# Substitutions in a minibinder against an HD domain-containing protein

The starting design was a 63-residue minibinder, modelled with its strands and loops resting against an HD domain-containing protein from an uncultured bacterium.

Target sequence: MSNIVNQATEFAKAEYAKHDPMHRWDHVEQVMDMALYLEDFYRDETDPEVLRLAVIFHDIWYENYDEHADRSVDVAIDFLKIKSYPEEKIALVTRAMLDHSWPHRRRDWDSRTMEWKIIYDSDKFHLALSPSWYDKYFSQLYLPETKIKVQEKRNEILC

Starting binder sequence: MKVEIFRITRYGLPVVRVELLDDDDDDPDNNIINFVIDENGELWVVPERKFSDEFIEKLKKLI

Predicted complex (target, then binder):
Amino acid sequence: MSNIVNQATEFAKAEYAKHDPMHRWDHVEQVMDMALYLEDFYRDETDPEVLRLAVIFHDIWYENYDEHADRSVDVAIDFLKIKSYPEEKIALVTRAMLDHSWPHRRRDWDSRTMEWKIIYDSDKFHLALSPSWYDKYFSQLYLPETKIKVQEKRNEILC
Amino acid sequence: MKVEIFRITRYGLPVVRVELLDDDDDDPDNNIINFVIDENGELWVVPERKFSDEFIEKLKKLI
């Protein structure tokens, strides 16, 4: 996509390699695939560069669940400032990735950006495939296109 | 304690997924624990440091 996205990708791969096997670069690729699929439905409402950067950075710090969202934002800010990325776009990236923890995610959902909604659904897509908890996780998805895709995937698994 | 146990593959790795049925926690990330064997044969418990060692050892006896 852009030079900053390429630079962030190379930096991030090394950081994700340190994580547990469920939160390595394969996870980023899975989230990115779904995010780009959803972006196609919402092109007029998304900044493609902000979306990609936010996906790249969303779990980049993952030493524990409780702090990972806030610490990942710190890493993204530090990287982007060192690269002299525009401050206003840094703010958009952090808005798209901030506060994915459950208690904070339940507040103010209407004020969230389209990039945030896309990443939230892309990150939580596989949770909605849980055999025991399908109804609960499915109801938490934001975008109808995500819900349709979950239902298609469940039909494939159950069949 | 009620659980369901699934043996799946994720990212090409074997995973034992434990879904907790007794705890109706609003946070969906508190209802699922994955025991993952990495490519080097090392066991990982995901999420890390979320549950007590005693609870994790109890789950290991079930799987």

Much of the interface gathered around the target loop from Asp20 to Arg24. The binder's Leu13, Asn34, Val36, Trp44 and Val46 lay against it, and its Glu39 formed a salt bridge with target Arg24. Binder Arg10 and Tyr11 touched target Met22 and hydrogen-bonded to target Gln30 in the adjoining helix. Elsewhere, binder Glu19, Pro28 and Asn31 met a patch around target Ser132, Trp133 and Tyr137.

Every structure and binding outcome here was computed, not measured. Each trial was compared with the parent sequence, the best design up to that point. Residues belong to the binder unless marked as the target's.

## Trial 1: Glu42→Lys

Consider Glu42→Lys, which improved predicted binding. Neither side chain at this fourth-strand position made steady contact with the target, and hydrogen bonds from Glu4, Tyr11 and the Asp25 backbone were lost, so the contacts did not explain the gain. Lys42 entered the parent sequence.

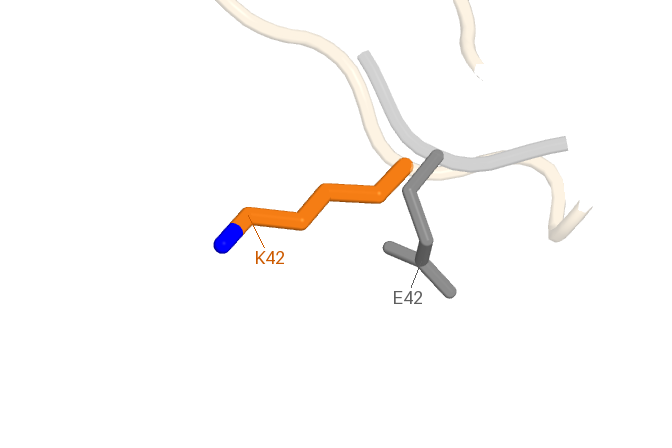
Glu42→Lys, with the old side chain gray and the new one orange; target residues, blue in close-ups, are too distant to appear here. Dashes in these pictures mark polar contacts in a single prediction; the text counts only contacts that most of the models share.

## Trial 2: Asp29→Met, Pro47→Ala and Glu48→Arg

When Asp29→Met, Pro47→Ala and Glu48→Arg were evaluated, the binder was predicted to bind more strongly than the parent sequence. The pose shifted with these loop substitutions. Asp29 had rested on target Tyr65, whereas Met29 lay against target Leu127, Trp133 and Tyr137, a surface suited to a flexible, nonpolar side chain.

Glu48 had been near the like-charged target Asp20. Arg48 instead leaned on and hydrogen-bonded to target Tyr65, though it approached the positive target Lys124. Ala47 lost proline's faint contact with that tyrosine. This trial alone could not divide the credit, and all three substitutions were carried forward.

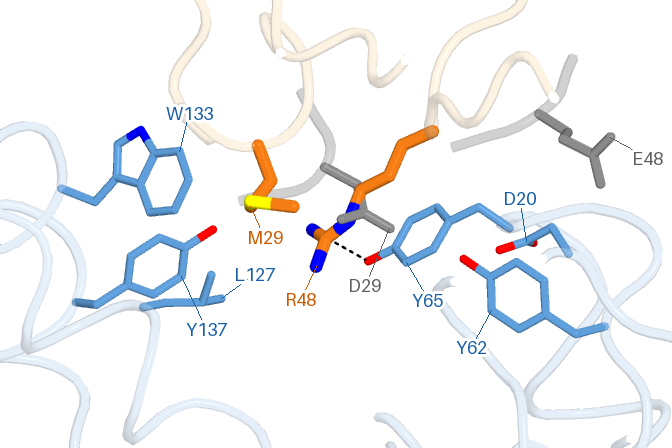
Asp29→Met and Glu48→Arg, with target Asp20, Tyr65, Leu127, Trp133 and Tyr137.

## Trial 3: Glu4→Lys, Phe6→Leu and Val16→Ala

With Glu4→Lys, Phe6→Leu and Val16→Ala in place, modelled binding stayed about level. None of the old strand residues had steady contact with the target, and among the new ones only Lys4 grazed it, at target Ser132. The parent sequence was retained.

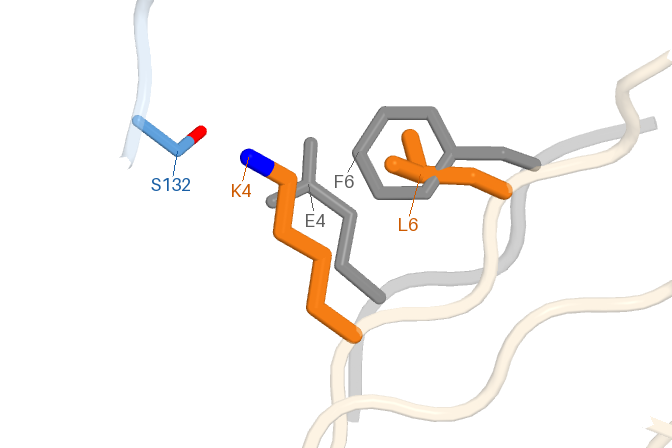
Glu4→Lys and Phe6→Leu, with target Ser132.

## Trial 4: Arg10→His, Pro28→Arg and Arg48→Lys

After Arg10→His, Pro28→Arg and Arg48→Lys, expected affinity decreased sharply. The shorter His10 still touched target Met22 but lost the hydrogen bond to target Gln30. Pro28 had nestled against target Trp133, Lys136 and Tyr137; Arg28 kept only the tryptophan, while bonding to the backbone of target Ser132. Lys48 stayed on target Tyr65 without arginine's hydrogen bond. Any of these losses could have mattered, and the variant was dropped.

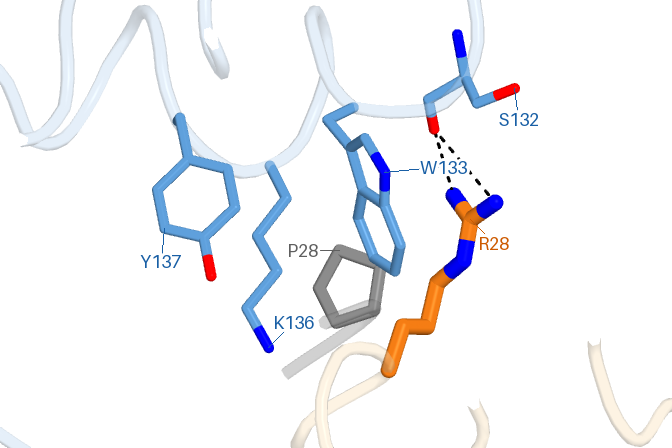
Pro28→Arg, with target Ser132, Trp133, Lys136 and Tyr137.

## Trial 5: Glu4→Lys

Consider Glu4→Lys alone, which left predicted binding essentially unchanged. Neither residue engaged the target steadily from this first-strand position, which probably explained why even a charge reversal was tolerated. The parent sequence stayed as it was.

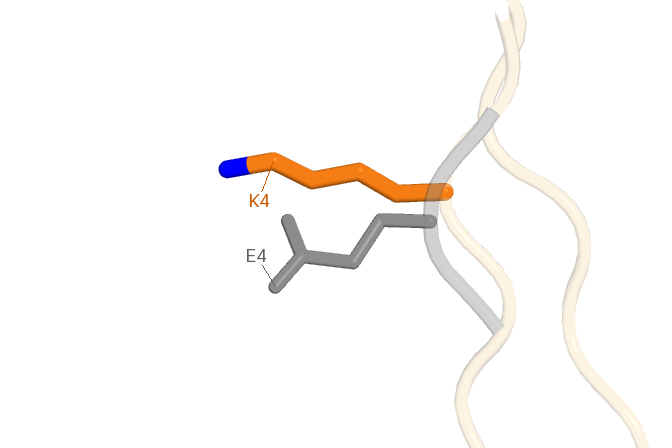
Glu4→Lys, with no target residue near enough to draw.

## Trial 6: Glu4→Lys, Leu43→Lys and Phe51→Tyr

Evaluated together, Glu4→Lys, Leu43→Lys and Phe51→Tyr gave stronger computed binding than the parent sequence. None of these positions had steady target contact before or after, so the interface offered no explanation. Because Lys4 alone had been neutral, the gain probably involved Lys43 in the fourth strand, Tyr51 in a loop, or the combination. All three joined the parent sequence.

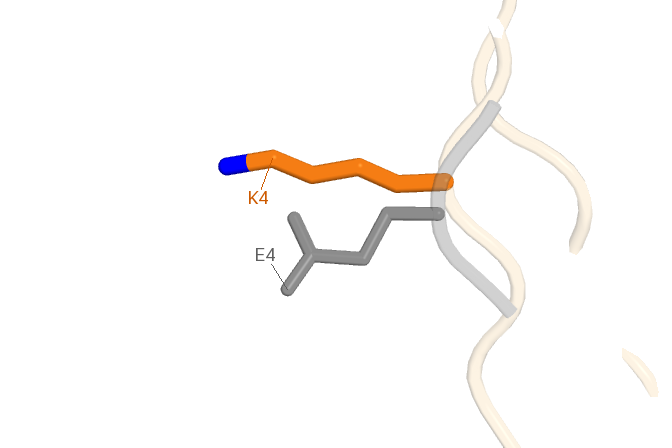
The Glu4→Lys site, with no target residue within drawing distance.

## Trial 7: Tyr11→Asn, Val15→Lys and Asp38→Tyr

With Tyr11→Asn, Val15→Lys and Asp38→Tyr in place, predicted binding fell steeply. The variant could not be placed reliably on the target, so its new contacts were unknown. In the parent sequence, Tyr11 had reached from a loop to target Met22, Asp26, His27 and Gln30, hydrogen-bonding to the histidine and glutamine. Asp38 had formed a salt bridge with target Arg24, while Val15 only brushed target Met22.

Asparagine lacks tyrosine's broad ring, and tyrosine lacks aspartate's charge. Either loss was a plausible cause, but neither was isolated. Nothing was carried forward.

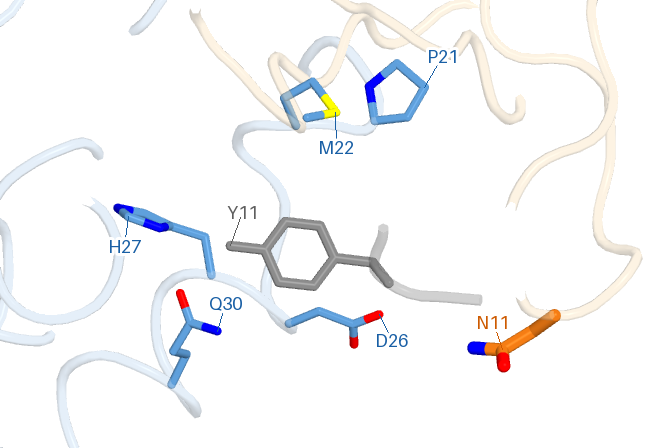
Tyr11→Asn laid onto the earlier design's pose, with target Pro21, Met22, Asp26, His27 and Gln30.

## Trial 8: Asp27→Met, Pro28→Thr and Met29→Val

Following Asp27→Met, Pro28→Thr and Met29→Val, expected affinity decreased. Position 27 traded a hydrogen bond to target Tyr137 for contact with target Ser132 and Trp133. Thr28 touched only target Lys136, and Val29 kept target Leu127 but exchanged target Trp133 for Tyr137. The backbone bond from Asp26 to target Lys136 also disappeared. Losing proline's rigidity and methionine's reach may have loosened this loop's fit. The parent sequence stood.

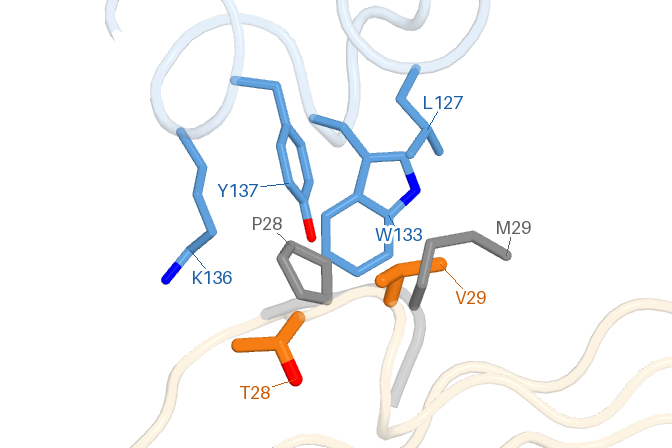
Met29→Val and Pro28→Thr, with target Leu127, Trp133, Lys136 and Tyr137.

## Trial 9: Asp38→Glu

Consider Asp38→Glu, which greatly worsened predicted binding. Asp38, in the third strand, had paired with target Arg24, whereas the variant had no dependable pose. Glutamate keeps the charge and adds just one methylene group, so the site appeared to need a particular length as well as an acid. Even a conservative substitution can upset a closely fitted contact. Asp38 was kept.

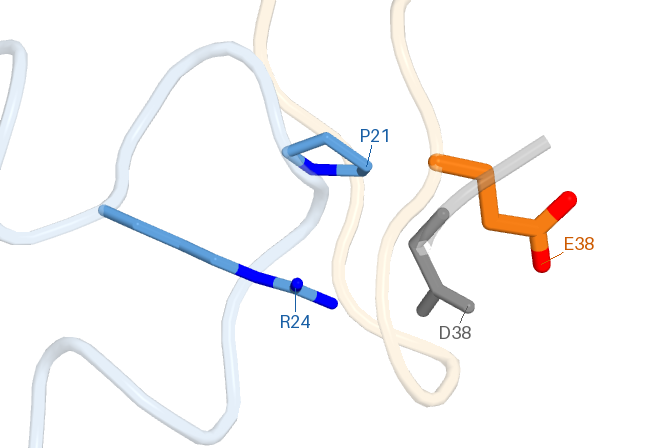
Asp38→Glu superimposed on the earlier design's pose, with target Pro21 and Arg24.

## Trial 10: Arg48→Tyr

On evaluation, the Arg48→Tyr binder was predicted to bind more weakly than the parent sequence. Arg48 at this stage simply rested on target Tyr65, and Tyr48 touched both that residue and target His23. Elsewhere, Glu19 and Asp27 gained hydrogen bonds, while Met29 lost contact with target Trp133. The added contacts did not make a better design, perhaps because the positive charge mattered more. Tyr48 was not adopted.

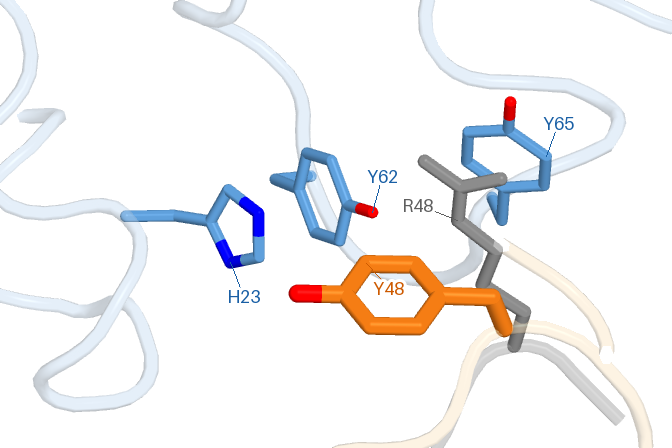
Arg48→Tyr, with target His23, Tyr62 and Tyr65.

## Trial 11: Arg10→Gln, Arg17→Ile and Asn34→Ile

With Arg10→Gln, Arg17→Ile and Asn34→Ile in the strands, modelled binding fell a long way, and no trustworthy pose emerged. Arg10 had lain on target Met22 and bonded to target Gln30. Arg17 and Asn34 had only skimmed that methionine, with Arg17 also brushing target Trp133. Arg10 thus had the most contact to lose, although the isoleucines could also have disturbed the binder. The variant was set aside.

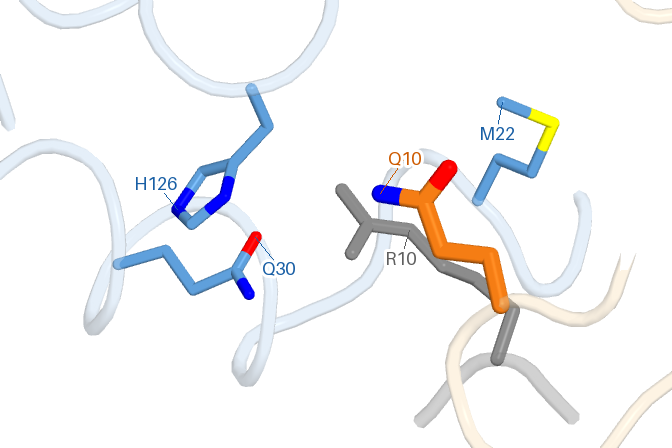
Arg10→Gln, with target Met22, Gln30 and His126.

## Trial 12: Arg10→Ser, Asp26→Gln and Trp44→Thr

After Arg10→Ser, Asp26→Gln and Trp44→Thr, expected affinity dropped heavily, and the binder's placement became uncertain. Trp44 had spread from the fourth strand over target His19, Asp20 and Pro21, an area threonine could hardly cover. Serine likewise lacks the reach that took Arg10 to target Gln30. Binder Asp26 had bonded to target Lys136 through its backbone, making the two truncations the likelier, though unproven, causes. None of the three was kept.

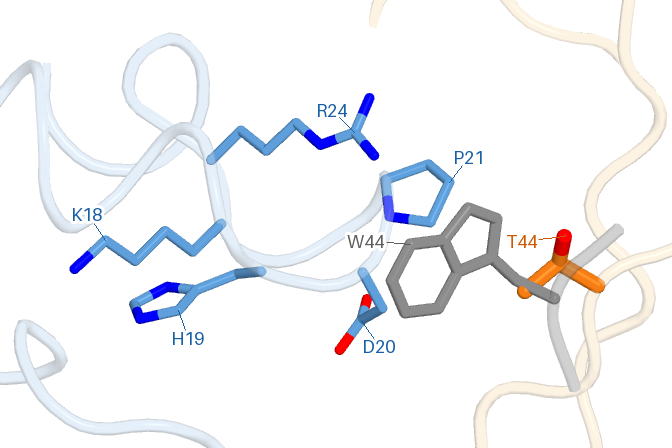
Trp44→Thr, with target Lys18, His19, Asp20, Pro21 and Arg24.

## Trial 13: Arg48→Ile

Consider Arg48→Ile, which worsened computed binding. Isoleucine touched target Tyr65 as arginine had, so the contacts did not account for the difference. As with tyrosine, the result suggested that an uncharged side chain supplied only part of what arginine offered. Arg48 remained.

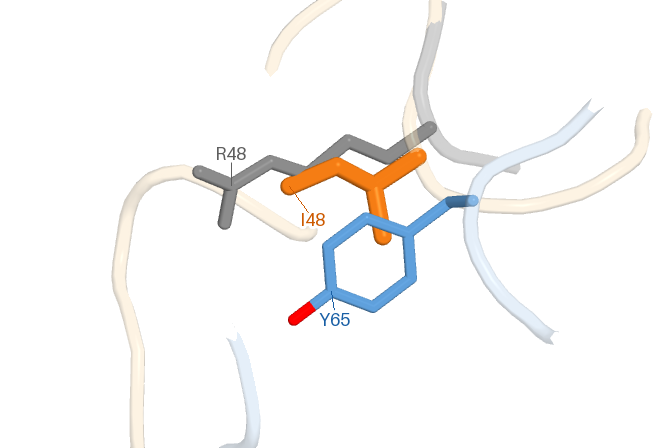
Arg48→Ile, with target Tyr65.

## Trial 14: Arg48→Glu

Evaluating Arg48→Glu gave a binder predicted to bind far more weakly than the parent sequence. Contact with target Tyr65 persisted, yet the acid fared worse than either uncharged replacement. Repulsion was a reasonable inference, since Glu48 had earlier sat near target Asp20. This reversion also suggested that arginine had contributed to the gain in trial 2. It was not carried forward.

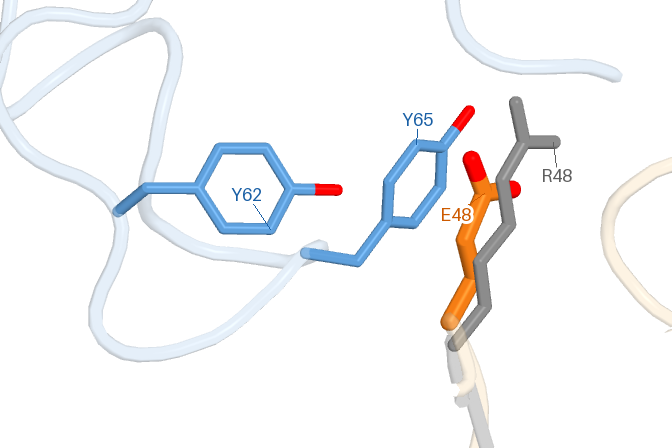
Arg48→Glu, with target Tyr62 and Tyr65.

## Trial 15: Asp26→Glu

With Asp26→Glu in the binder, predicted binding held roughly level. A backbone hydrogen bond to target Lys136 gave way to packing and a hydrogen bond with target Trp102, apparently an even exchange. This loop position tolerated the same lengthening that had been so costly at position 38. The parent sequence was unchanged.

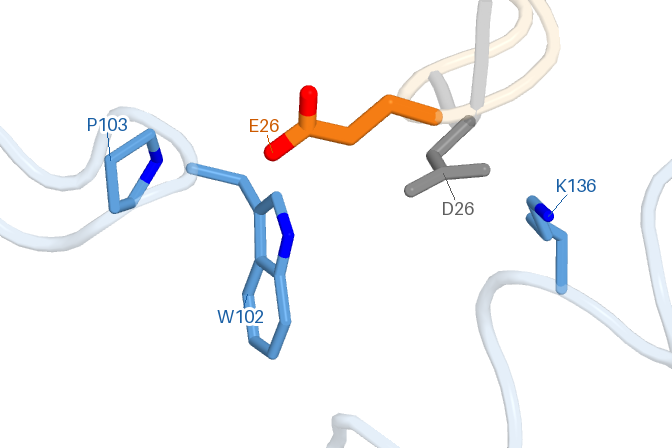
Asp26→Glu, with target Trp102, Pro103 and Lys136.

## Trial 16: Arg17→Met, Glu19→Gln and Ile32→Leu

Following Arg17→Met, Glu19→Gln and Ile32→Leu, expected affinity stayed about the same. All three strand positions addressed target Trp133. Met17 lay against it and Gln19 hydrogen-bonded to it, replacing glancing contacts, while Leu32 preserved isoleucine's packing. Met29 also gained contact with target Tyr137, but Arg10 lost its bond to target Gln30. Gains and losses may have cancelled, and the parent sequence was retained.

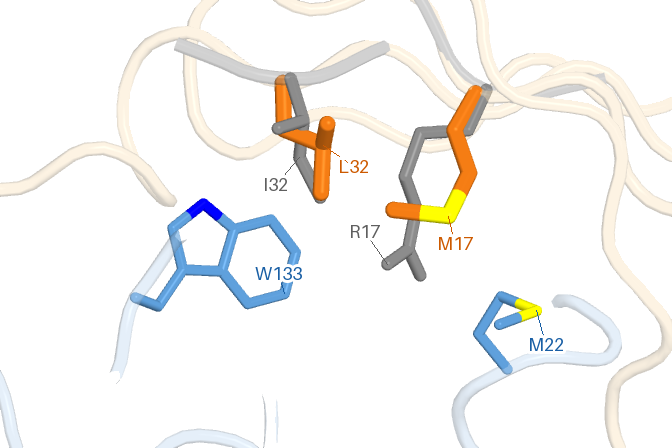
Arg17→Met and Ile32→Leu, with target Met22 and Trp133.

## Trial 17: Glu19→Tyr, Pro28→Ala and Arg48→Gln

Consider Glu19→Tyr, Pro28→Ala and Arg48→Gln, which together made predicted binding much worse. Tyr19 settled against target Trp133, which glutamate had only grazed, while Met29 lost contact with that ring. Ala28 kept target Trp133 and Tyr137 but lost target Lys136. Gln48 remained on target Tyr65 without a positive charge. That missing charge and a more flexible loop may both have contributed. The variant was discarded.

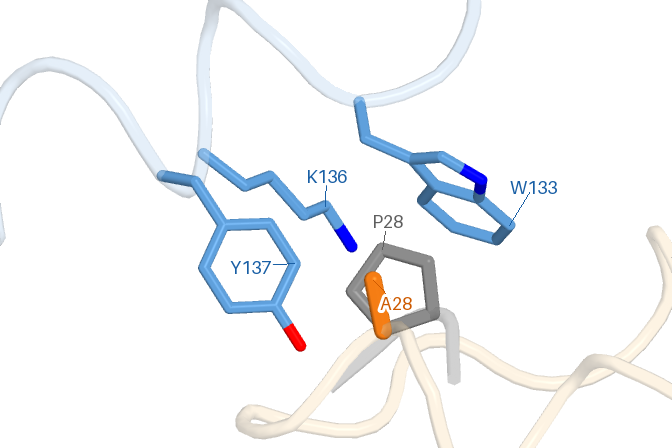
Pro28→Ala, with target Trp133, Lys136 and Tyr137.

## The resulting design

The best design was the one from trial 6, carrying Glu4→Lys, Asp29→Met, Glu42→Lys, Leu43→Lys, Pro47→Ala, Glu48→Arg and Phe51→Tyr. Its predicted binding was far better than that of the starting design, and its interface was modelled with confidence.

Final binder sequence: MKVKIFRITRYGLPVVRVELLDDDDDDPMNNIINFVIDENGKKWVVARRKYSDEFIEKLKKLI

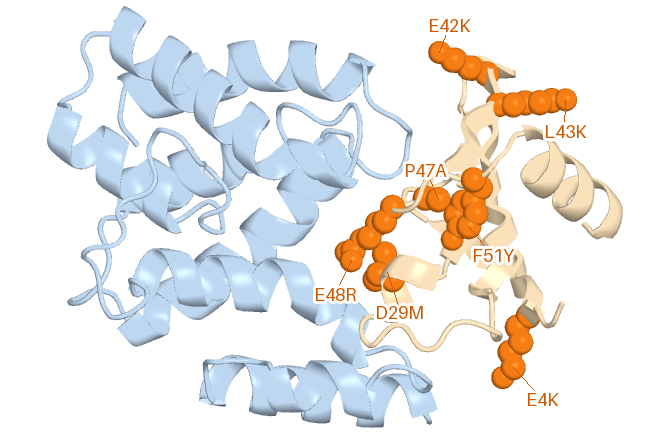
The whole final complex, with the target pale blue, the binder pale orange and side chains that differ from the start as orange spheres.

## What this target wants from a binder

The predictions favored covering the target's His19 to Met22 loop with nonpolar and aromatic side chains, here Leu13, Val36, Trp44 and Val46. Beside them, Arg10 and Tyr11 combined packing on target Met22 with hydrogen bonds to the adjoining helix. Variants that shrank position 10, 11 or 44 fared far worse, though always alongside other substitutions.

The clearest preferences came from single substitutions. Target Arg24 paired with Asp38 and Glu39, and position 38 strongly favored the short aspartate over glutamate. Position 48, against target Tyr65, favored arginine over tyrosine or isoleucine, and especially over glutamate.

Around target Leu127, Trp133 and Tyr137, the models favored a rigid Pro28 and a long, nonpolar Met29, supported by Ile32 and a hydrogen-bonding Asp27, although this evidence came from grouped substitutions. Positions 4 and 26 were tolerant, and the gains accompanying Lys42, Lys43 and Tyr51 had no explanation in direct contacts.

The predictions argued against trimming the large interface residues, lengthening Asp38, replacing Pro28 or placing an acid at position 48, and against assuming that added contacts would mean stronger binding.